A phenylalanine sits on one of our target's helices, an aromatic ring at a site otherwise rich in lysine and arginine. The target is an mRNA interferase of the RelE/StbE family from Planococcaceae, and against it we place a two-helix minibinder of 71 residues.

Here is the target: MTPPKFDVRLDPDALKEYEKLDGSVIQMVNKSIDELEYRAHEVGKVLENKRNVKLHGCKEIKLQSSGIRIIFRITDEIVEVLRVVYVLAVERRSDDFVFKVASKRFKRFHHTKEFSKTLSDLKKWRHPQKDPD

And here is the starting binder: NRKKERQLDREDEKFDRKYDRLLKRYMRRFRKGKKKGDIAGMEKAYKEFLEKATKLERNFEEALERIIENN

Here is the predicted structure of the unmutated complex.
Amino acid sequence: MTPPKFDVRLDPDALKEYEKLDGSVIQMVNKSIDELEYRAHEVGKVLENKRNVKLHGCKEIKLQSSGIRIIFRITDEIVEVLRVVYVLAVERRSDDFVFKVASKRFKRFHHTKEFSKTLSDLKKWRHPQKDPD
Amino acid sequence: NRKKERQLDREDEKFDRKYDRLLKRYMRRFRKGKKKGDIAGMEKAYKEFLEKATKLERNFEEALERIIENN
């Protein structure tokens, strides 16, 4: 079948939200997350910054029957030729709850990427064998 | 309603103040480790920041739940 185009990752707290879903709802969410592996760039409503909520560049999938919202972002990170999609929230709560929570998770994600990149760069420089025999 | 909006805004500001203090503390520790070439210390600072930041986020979520649910 068609190989996936995206490496989908869930924020630890989004994973906990997912784990709380019951069987009837979780199947719908699974289908949506699976679809992100192939079509993240084609699905979802583009979100913009609002007062006190900074979600520019993120997208939302709303599952109408369950009221579940999946907030996600296509990131710049590439792992084994697959672009990383980061799921920020899987939540039934109101817009105010979901967007505020996702915004804080995105802020943390942004800053932790800076730390991670710095460490990766330093490790690269420790490397190569300089003296051939 | 406006009362809930003000409560949510106050929680938002409270979170941002705590988060900014946390970020500054761990950025300082991280940069100090970088200057000394202390990779293990840098990794420790990174992991500790992540743990504490996610705890702040969970506390924020609980506060939001109380404000929204208390109506």
């Amino acid at each position: 079948m068609t190989p996936p185009k995206f490496d989908v990752r869930l924020d630890p707290d989004a994973l906990k939200e997912y784990e709380k879903l019951d069987g009837s709802v979780i199947q719908m969410v699974n289908k949506s997350i699976d679809e992100l592996e192939y079509r993240a760039h084609e699905v979802g409503k583009v979100l913009e910054n609002k007062r006190n909520v900074k979600l520019h560049g993120c997208k939302e999938i709303k599952l109408q029957s369950s009221g579940i919202r999946i907030i996600f972002r296509i990131t710049d990170e590439i792992v084994e030729v697959l672009r990383v999609v980061y799921v920020l929230a899987v939540e039934r709560r109101s817009d105010d709850f979901v967007f505020k929570v996702a915004s804080k998770r995105f802020k943390r994600f942004h800053h932790t990427k800076e730390f991670s990149k710095t460490l990766s760069d330093l490790k690269k420089w420790r490397h190569p064998q300089k003296d051939p025999d | 309603n406006r009362k809930k909006e003000r409560q949510l805004d106050r929680e938002d500001e409270k979170f941002d103040r705590k988060y900014d203090r946390l970020l500054k503390r761990y950025m300082r520790r991280f940069r100090k480790g970088k200057k000394k070439g202390d990779i293990a210390g840098m990794e420790k600072a990174y992991k500790e920041f992540l743990e504490k930041a996610t705890k702040l986020e969970r506390n924020f979520e609980e506060a939001l739940e109380r404000i929204i649910e208390n109506n």

All the structures and binding effects we discuss are computed predictions, and none is measured. That phenylalanine is the target's F115, surrounded at first by the binder's L23, M27, F30, Y46 and F49. We compare each variant with the parent, meaning the best design so far.

We begin with D20A/L50V/I68E, which ranks about level with the parent. Alanine gives up a salt bridge to the target's K107, valine only grazes target R108, and glutamate loses isoleucine's packing against target F97. The contacts don't explain why these losses cost so little. We keep the starting design.

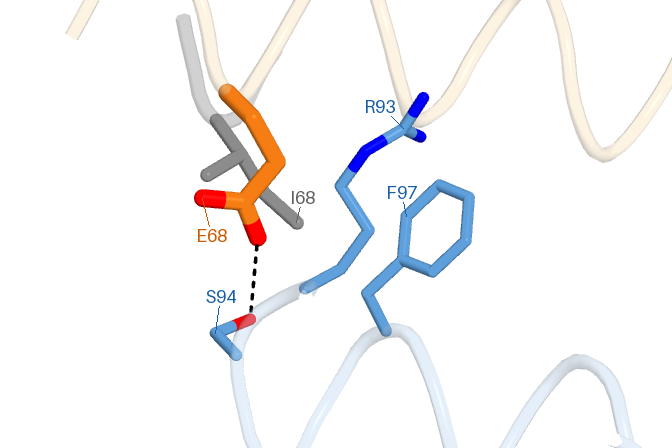
I68E beside target R93, S94 and F97, with the old side chain gray, the new one orange and target residues blue. Dashes in these pictures mark polar contacts in a single prediction; the description keeps to bonds found in a majority of the models.

With D12S/E65I/I68E, the modelled interaction gets stronger. On the first helix, serine trades a salt bridge with target K104 for a hydrogen bond and nestles against target N52 and K100. On the second, I65 keeps its packing against target R93 and F97 without the old salt bridge, while E68 touches F97 and hydrogen-bonds to target S94. The new polar contacts may help, though no mutation is isolated. This becomes the parent.

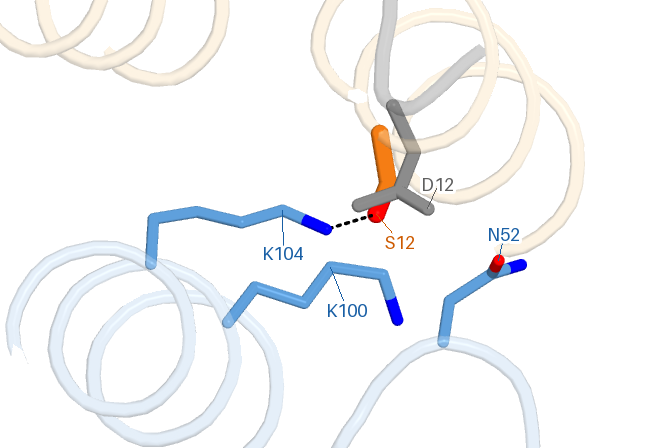
D12S among target N52, K100 and K104.

E5R/E57K/R58S ranks lower. The binder's E57 and R58 had formed salt bridges with target R108 and D13, respectively. Both disappear, and the binder sits differently, with K57 against target I78 and E80, and R5 paired with target D76. The original charge pairs may help set its position.

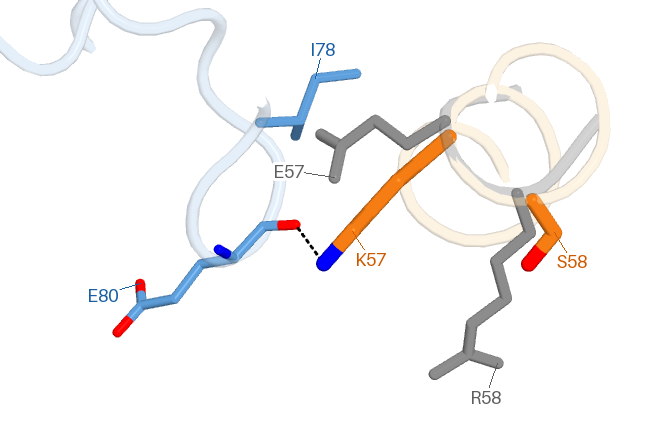
E57K/R58S with target I78 and E80, the old binder laid onto the new pose.

For L8M/T54M, the predicted effect is positive. M8 lies against target D96 and K100, as leucine did. Midway along the second helix, threonine hardly reached the target, whereas M54 meets its P12 and R108. A long, flexible side chain plausibly fills a gap there, although either methionine could contribute. We carry both forward.

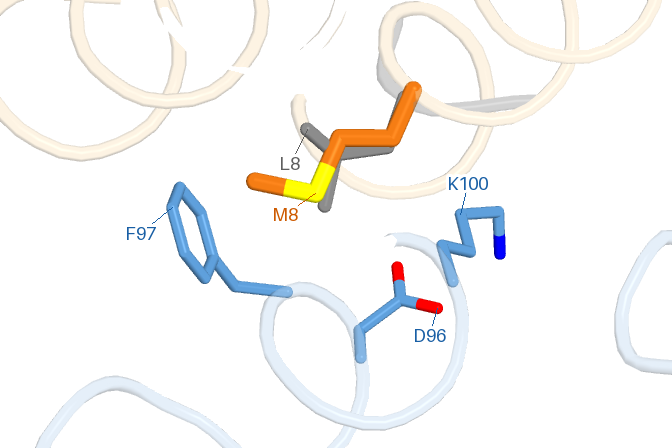
L8M next to target D96, F97 and K100.

E5K/Y46H leaves the ranking essentially unchanged. H46 retains tyrosine's contacts with target T112, F115 and L119 and adds S116, while K5 brings a positive charge near target K100. These effects might cancel, or both might be minor. The parent stays.

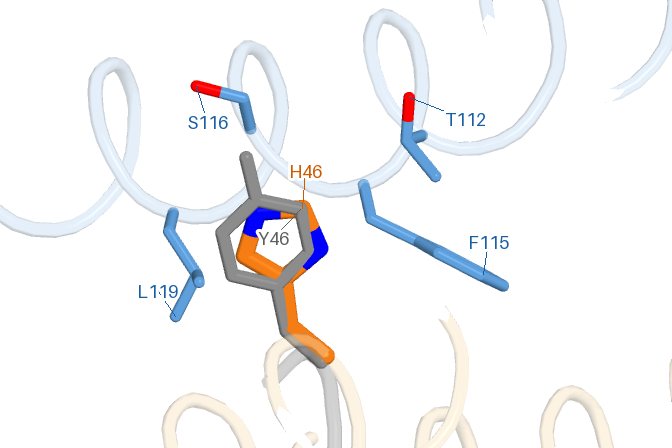
Y46H facing target T112, F115, S116 and L119.

Y26F/Y46H/E69D is also neutral by the score. Position 26 now reaches target F115, but the binder's F49 loses that same ring. H46 hydrogen-bonds to the backbone of target T112, and D69 preserves the salt bridge to target R93. The packing seems merely redistributed, and we keep none of these mutations.

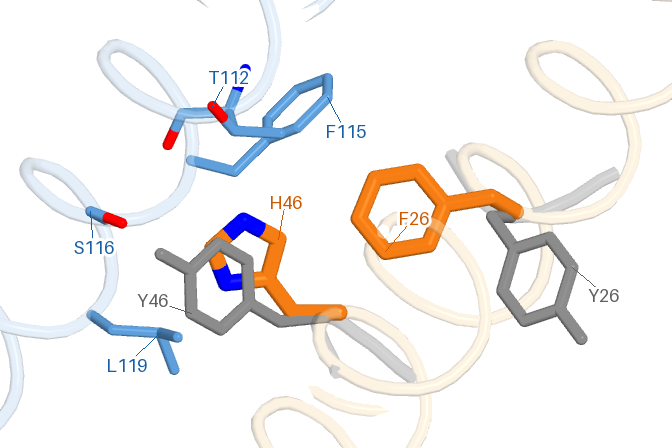
Y46H and Y26F with target T112, F115, S116 and L119.

F15H/Y46I/E69D is predicted to stabilize the complex. H15 still rests against target K104, and D69 still pairs with target R93. The smaller isoleucine lets go of target T112 but holds F115 and L119, and the binder's I39 gains target L119 and K123. Perhaps a compact hydrophobic side chain lets this end of the helix settle, though we cannot separate the three mutations. All enter the new parent.

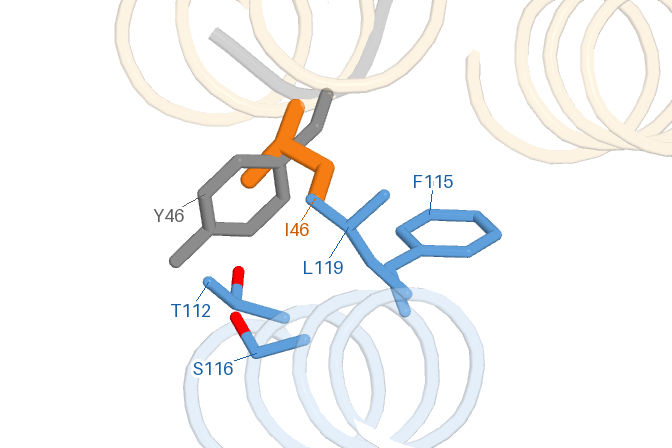
Y46I against target T112, F115, S116 and L119.

E5K/H15L/G37A ranks far lower. The binder adopts another pose, in which none of the mutated positions keeps a steady contact. H15 had touched target K104, and G37, in the loop between the helices, had made a backbone hydrogen bond to target R126. Glycine permits backbone shapes that alanine resists, so a disturbed turn is one possible cause.

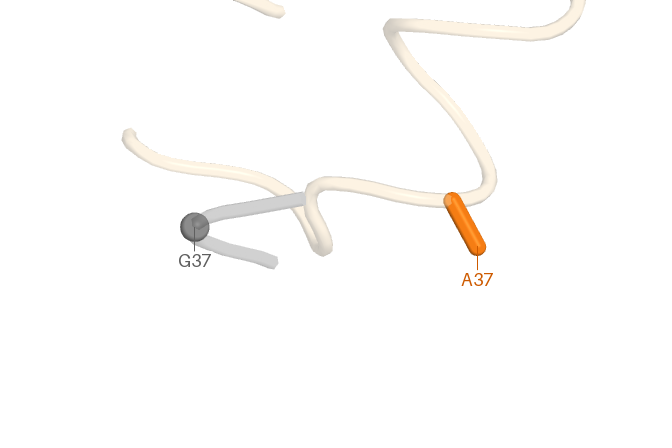
G37A, with the old binder laid onto the new pose and no target residue near enough to draw.

With E43F/L50M/E61A, the modelled interaction gets much weaker. Removing the glutamates removes salt bridges to target K123 and R105. A61 also scarcely reaches target F97 and V101, and M50 leaves target R108. Although E61 sits near the target's acidic E17 and E91, its pairing and packing may outweigh that repulsion.

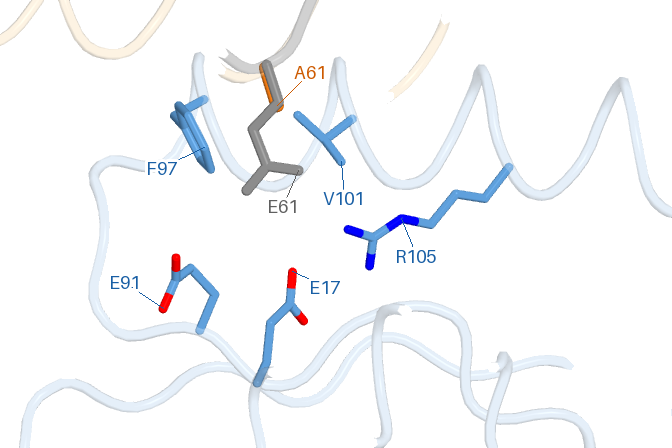
E61A amid target E17, E91, F97, V101 and R105.

Y19K/R58Q/L64Y is far inferior by the score. In the parent, Y19 lies along target K107, R108 and H111 and hydrogen-bonds to that histidine, R58 pairs with target D13, and L64 covers target F97. The variant cannot be placed reliably, so we have no new contacts to interpret.

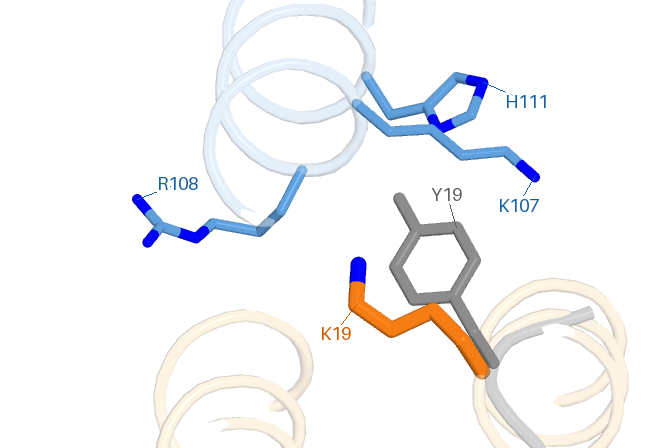
Y19K near target K107, R108 and H111, the variant laid onto the parent's pose.

The predicted effect of D16K/R58Q/I65F is strongly negative. K16 replaces a salt bridge to target K104 with a positive charge beside the target's lysines. Q58 loses target D13, and F65 keeps target R93 but not F97. Poorer charge matching is a likely contributor.

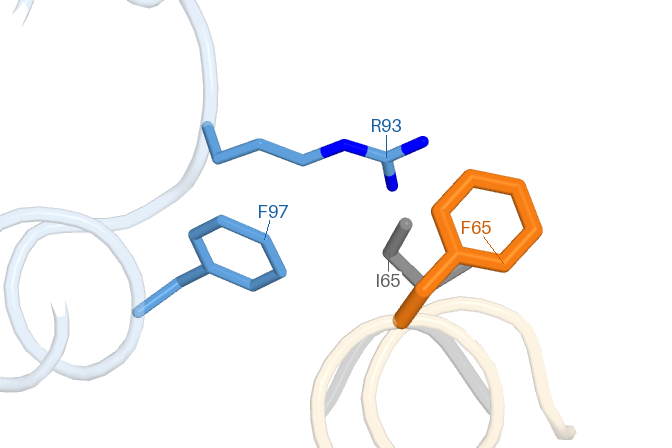
I65F alongside target R93 and F97.

F30L/I46H is predicted to destabilize the complex. Both positions still touch target F115, but L30 loses target T118, and H46 exchanges target L119 for T112. The binder's L23 and M27 also come away from F115, suggesting that the first helix fits this patch less snugly.

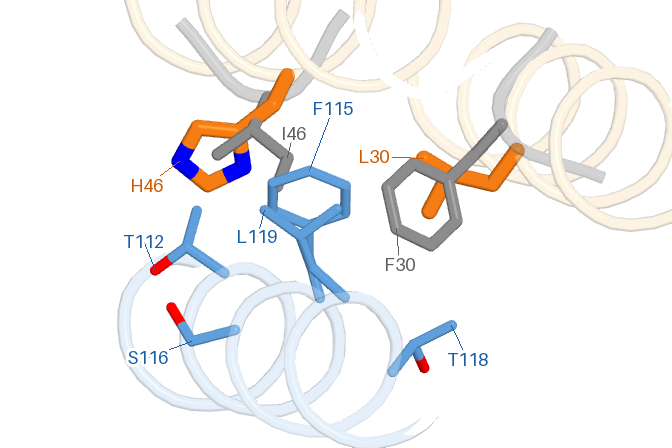
I46H and F30L around target T112, F115, S116, T118 and L119.

E13Q/F30Q/M54E ranks much lower. The binder's Q13 cannot keep the salt bridge to target R51, and polar Q30 abandons target F115 and T118. E54 still touches target R108, but forms no salt bridge and loses target P12. The damage may be spread across all three places.

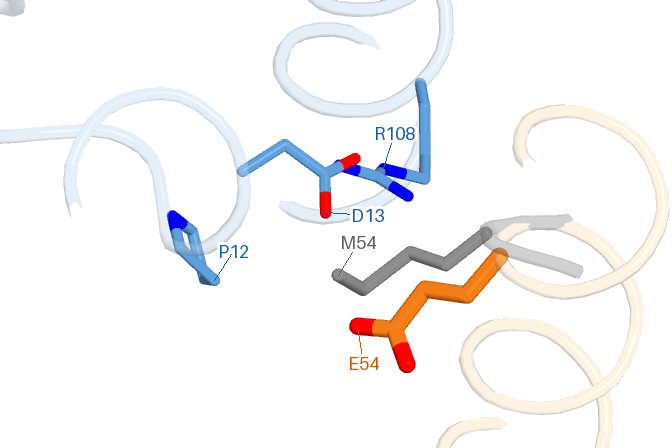
M54E beside target P12, D13 and R108.

For F30Y/I46A/R58Q, the modelled interaction weakens. Y30 stays on target F115 and even hydrogen-bonds to its backbone, but loses target T118. Alanine falls short of target L119, and Q58 again gives up target D13. The added hydrogen bonding apparently cannot make up for these losses.

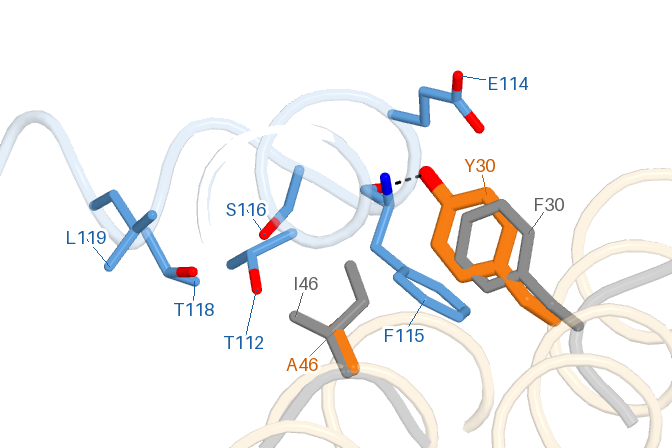
F30Y/I46A with target T112, E114, F115, S116, T118 and L119.

S12E/F60Y is predicted to destabilize the complex greatly. The binder shifts, and E12 forms a salt bridge with target K100 in place of serine's contacts. F60 had nestled among target K100, V101 and K104, whereas Y60 finds no lasting partner. There may be too little room for the extra hydroxyl, the longer glutamate, or both.

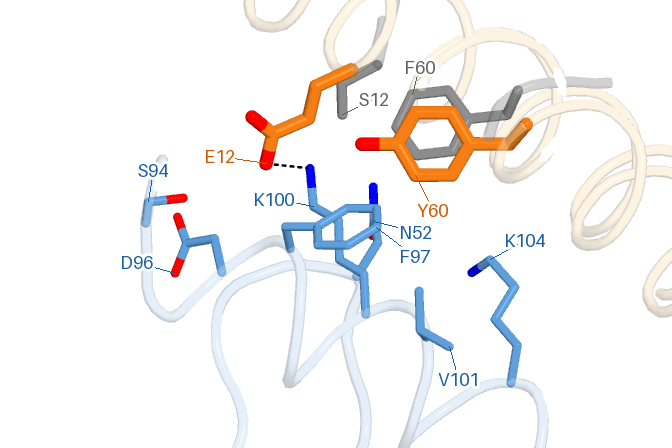
S12E/F60Y among target residues including N52, K100, V101 and K104.

E13K/E57D is inferior by the score. Reversing the charge at binder position 13 breaks its salt bridge with target R51. D57 still pairs with target R108, but lacks glutamate's packing along target K104, R105 and R108. So length may matter here as well as charge.

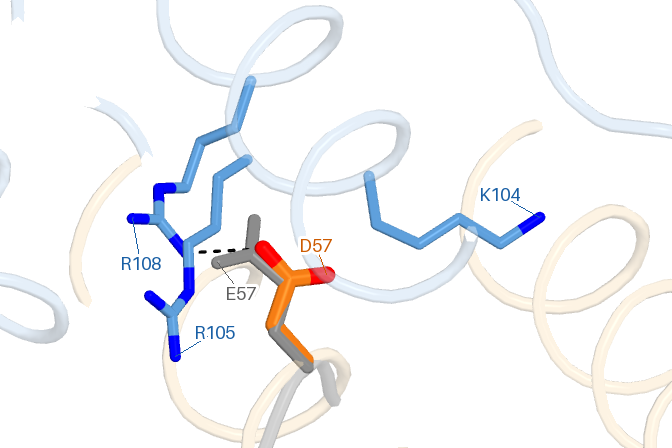
E57D facing target K104, R105 and R108.

L23K/F30M/E68Q has a negative predicted effect. Binder positions 23 and 30 both lose target F115, as does the unchanged M27. Q68 hydrogen-bonds to target R93 and S94 but forfeits the salt bridge. Thinner hydrophobic cover over F115 is again a plausible reason.

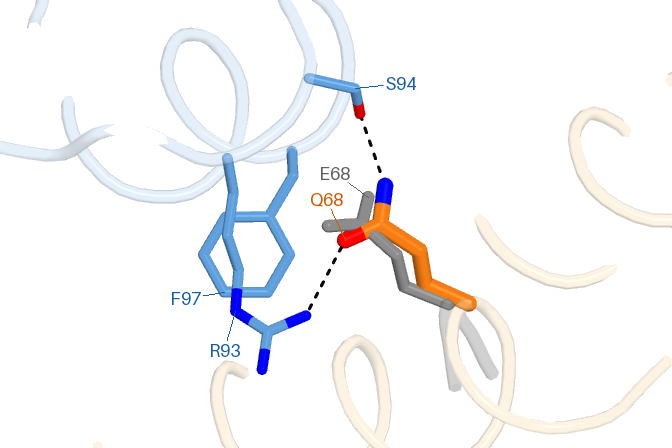
E68Q next to target R93, S94 and F97.

I46Y/D69Q ranks lower than the parent. Tyrosine regains target T112, while the binder's I39 loses target L119 and K123, reversing what we saw when isoleucine arrived. That fits a preference for isoleucine, but Q69 also drops the salt bridge to target R93, so either mutation could be responsible.

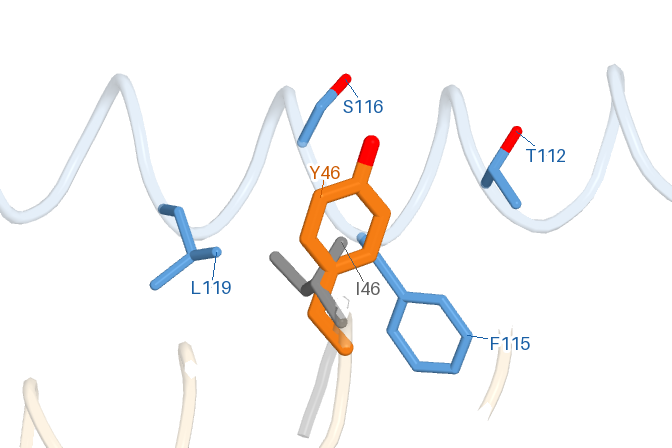
I46Y against target T112, F115, S116 and L119.

Our best design is therefore the parent that emerged from F15H/Y46I/E69D. Altogether it carries L8M/D12S/F15H/Y46I/T54M/E65I/I68E/E69D, and it ranks far higher than the start, with a confidently predicted interface.

Its sequence is: NRKKERQMDRESEKHDRKYDRLLKRYMRRFRKGKKKGDIAGMEKAIKEFLEKAMKLERNFEEALIRIEDNN

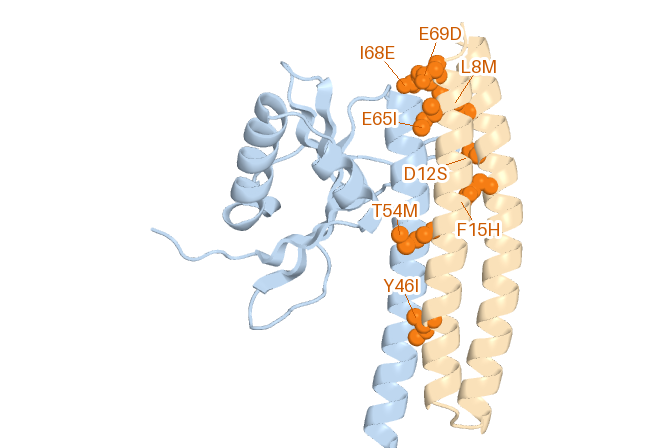
The final complex, with the target pale blue, the binder pale orange and side chains that differ from the start as orange spheres.

So what does this target want? Since the mutations came in groups, our reading of each position is an inference. Around target F115 and L119, the predictions favor hydrophobic cover from the binder: phenylalanine at 30 and isoleucine at 46, supported by L23, M27, I39 and F49. At the other end, they favor binder L64 and I65 on target F97, with acids at 68 and 69 beside target R93.

Between these patches, the predictions favor binder Y19 and F60 lying along the target's basic side chains, a small serine at 12, and methionines at 8 and 54. They also favor matched charges, with binder E13, D16, E43, E57 and E61 facing lysines and arginines, and binder R58 facing target D13. The changes to avoid, as far as the modelling goes, are removing or reversing those charges, replacing F30, enlarging positions 12 and 60 together, and possibly disturbing the loop glycine at 37.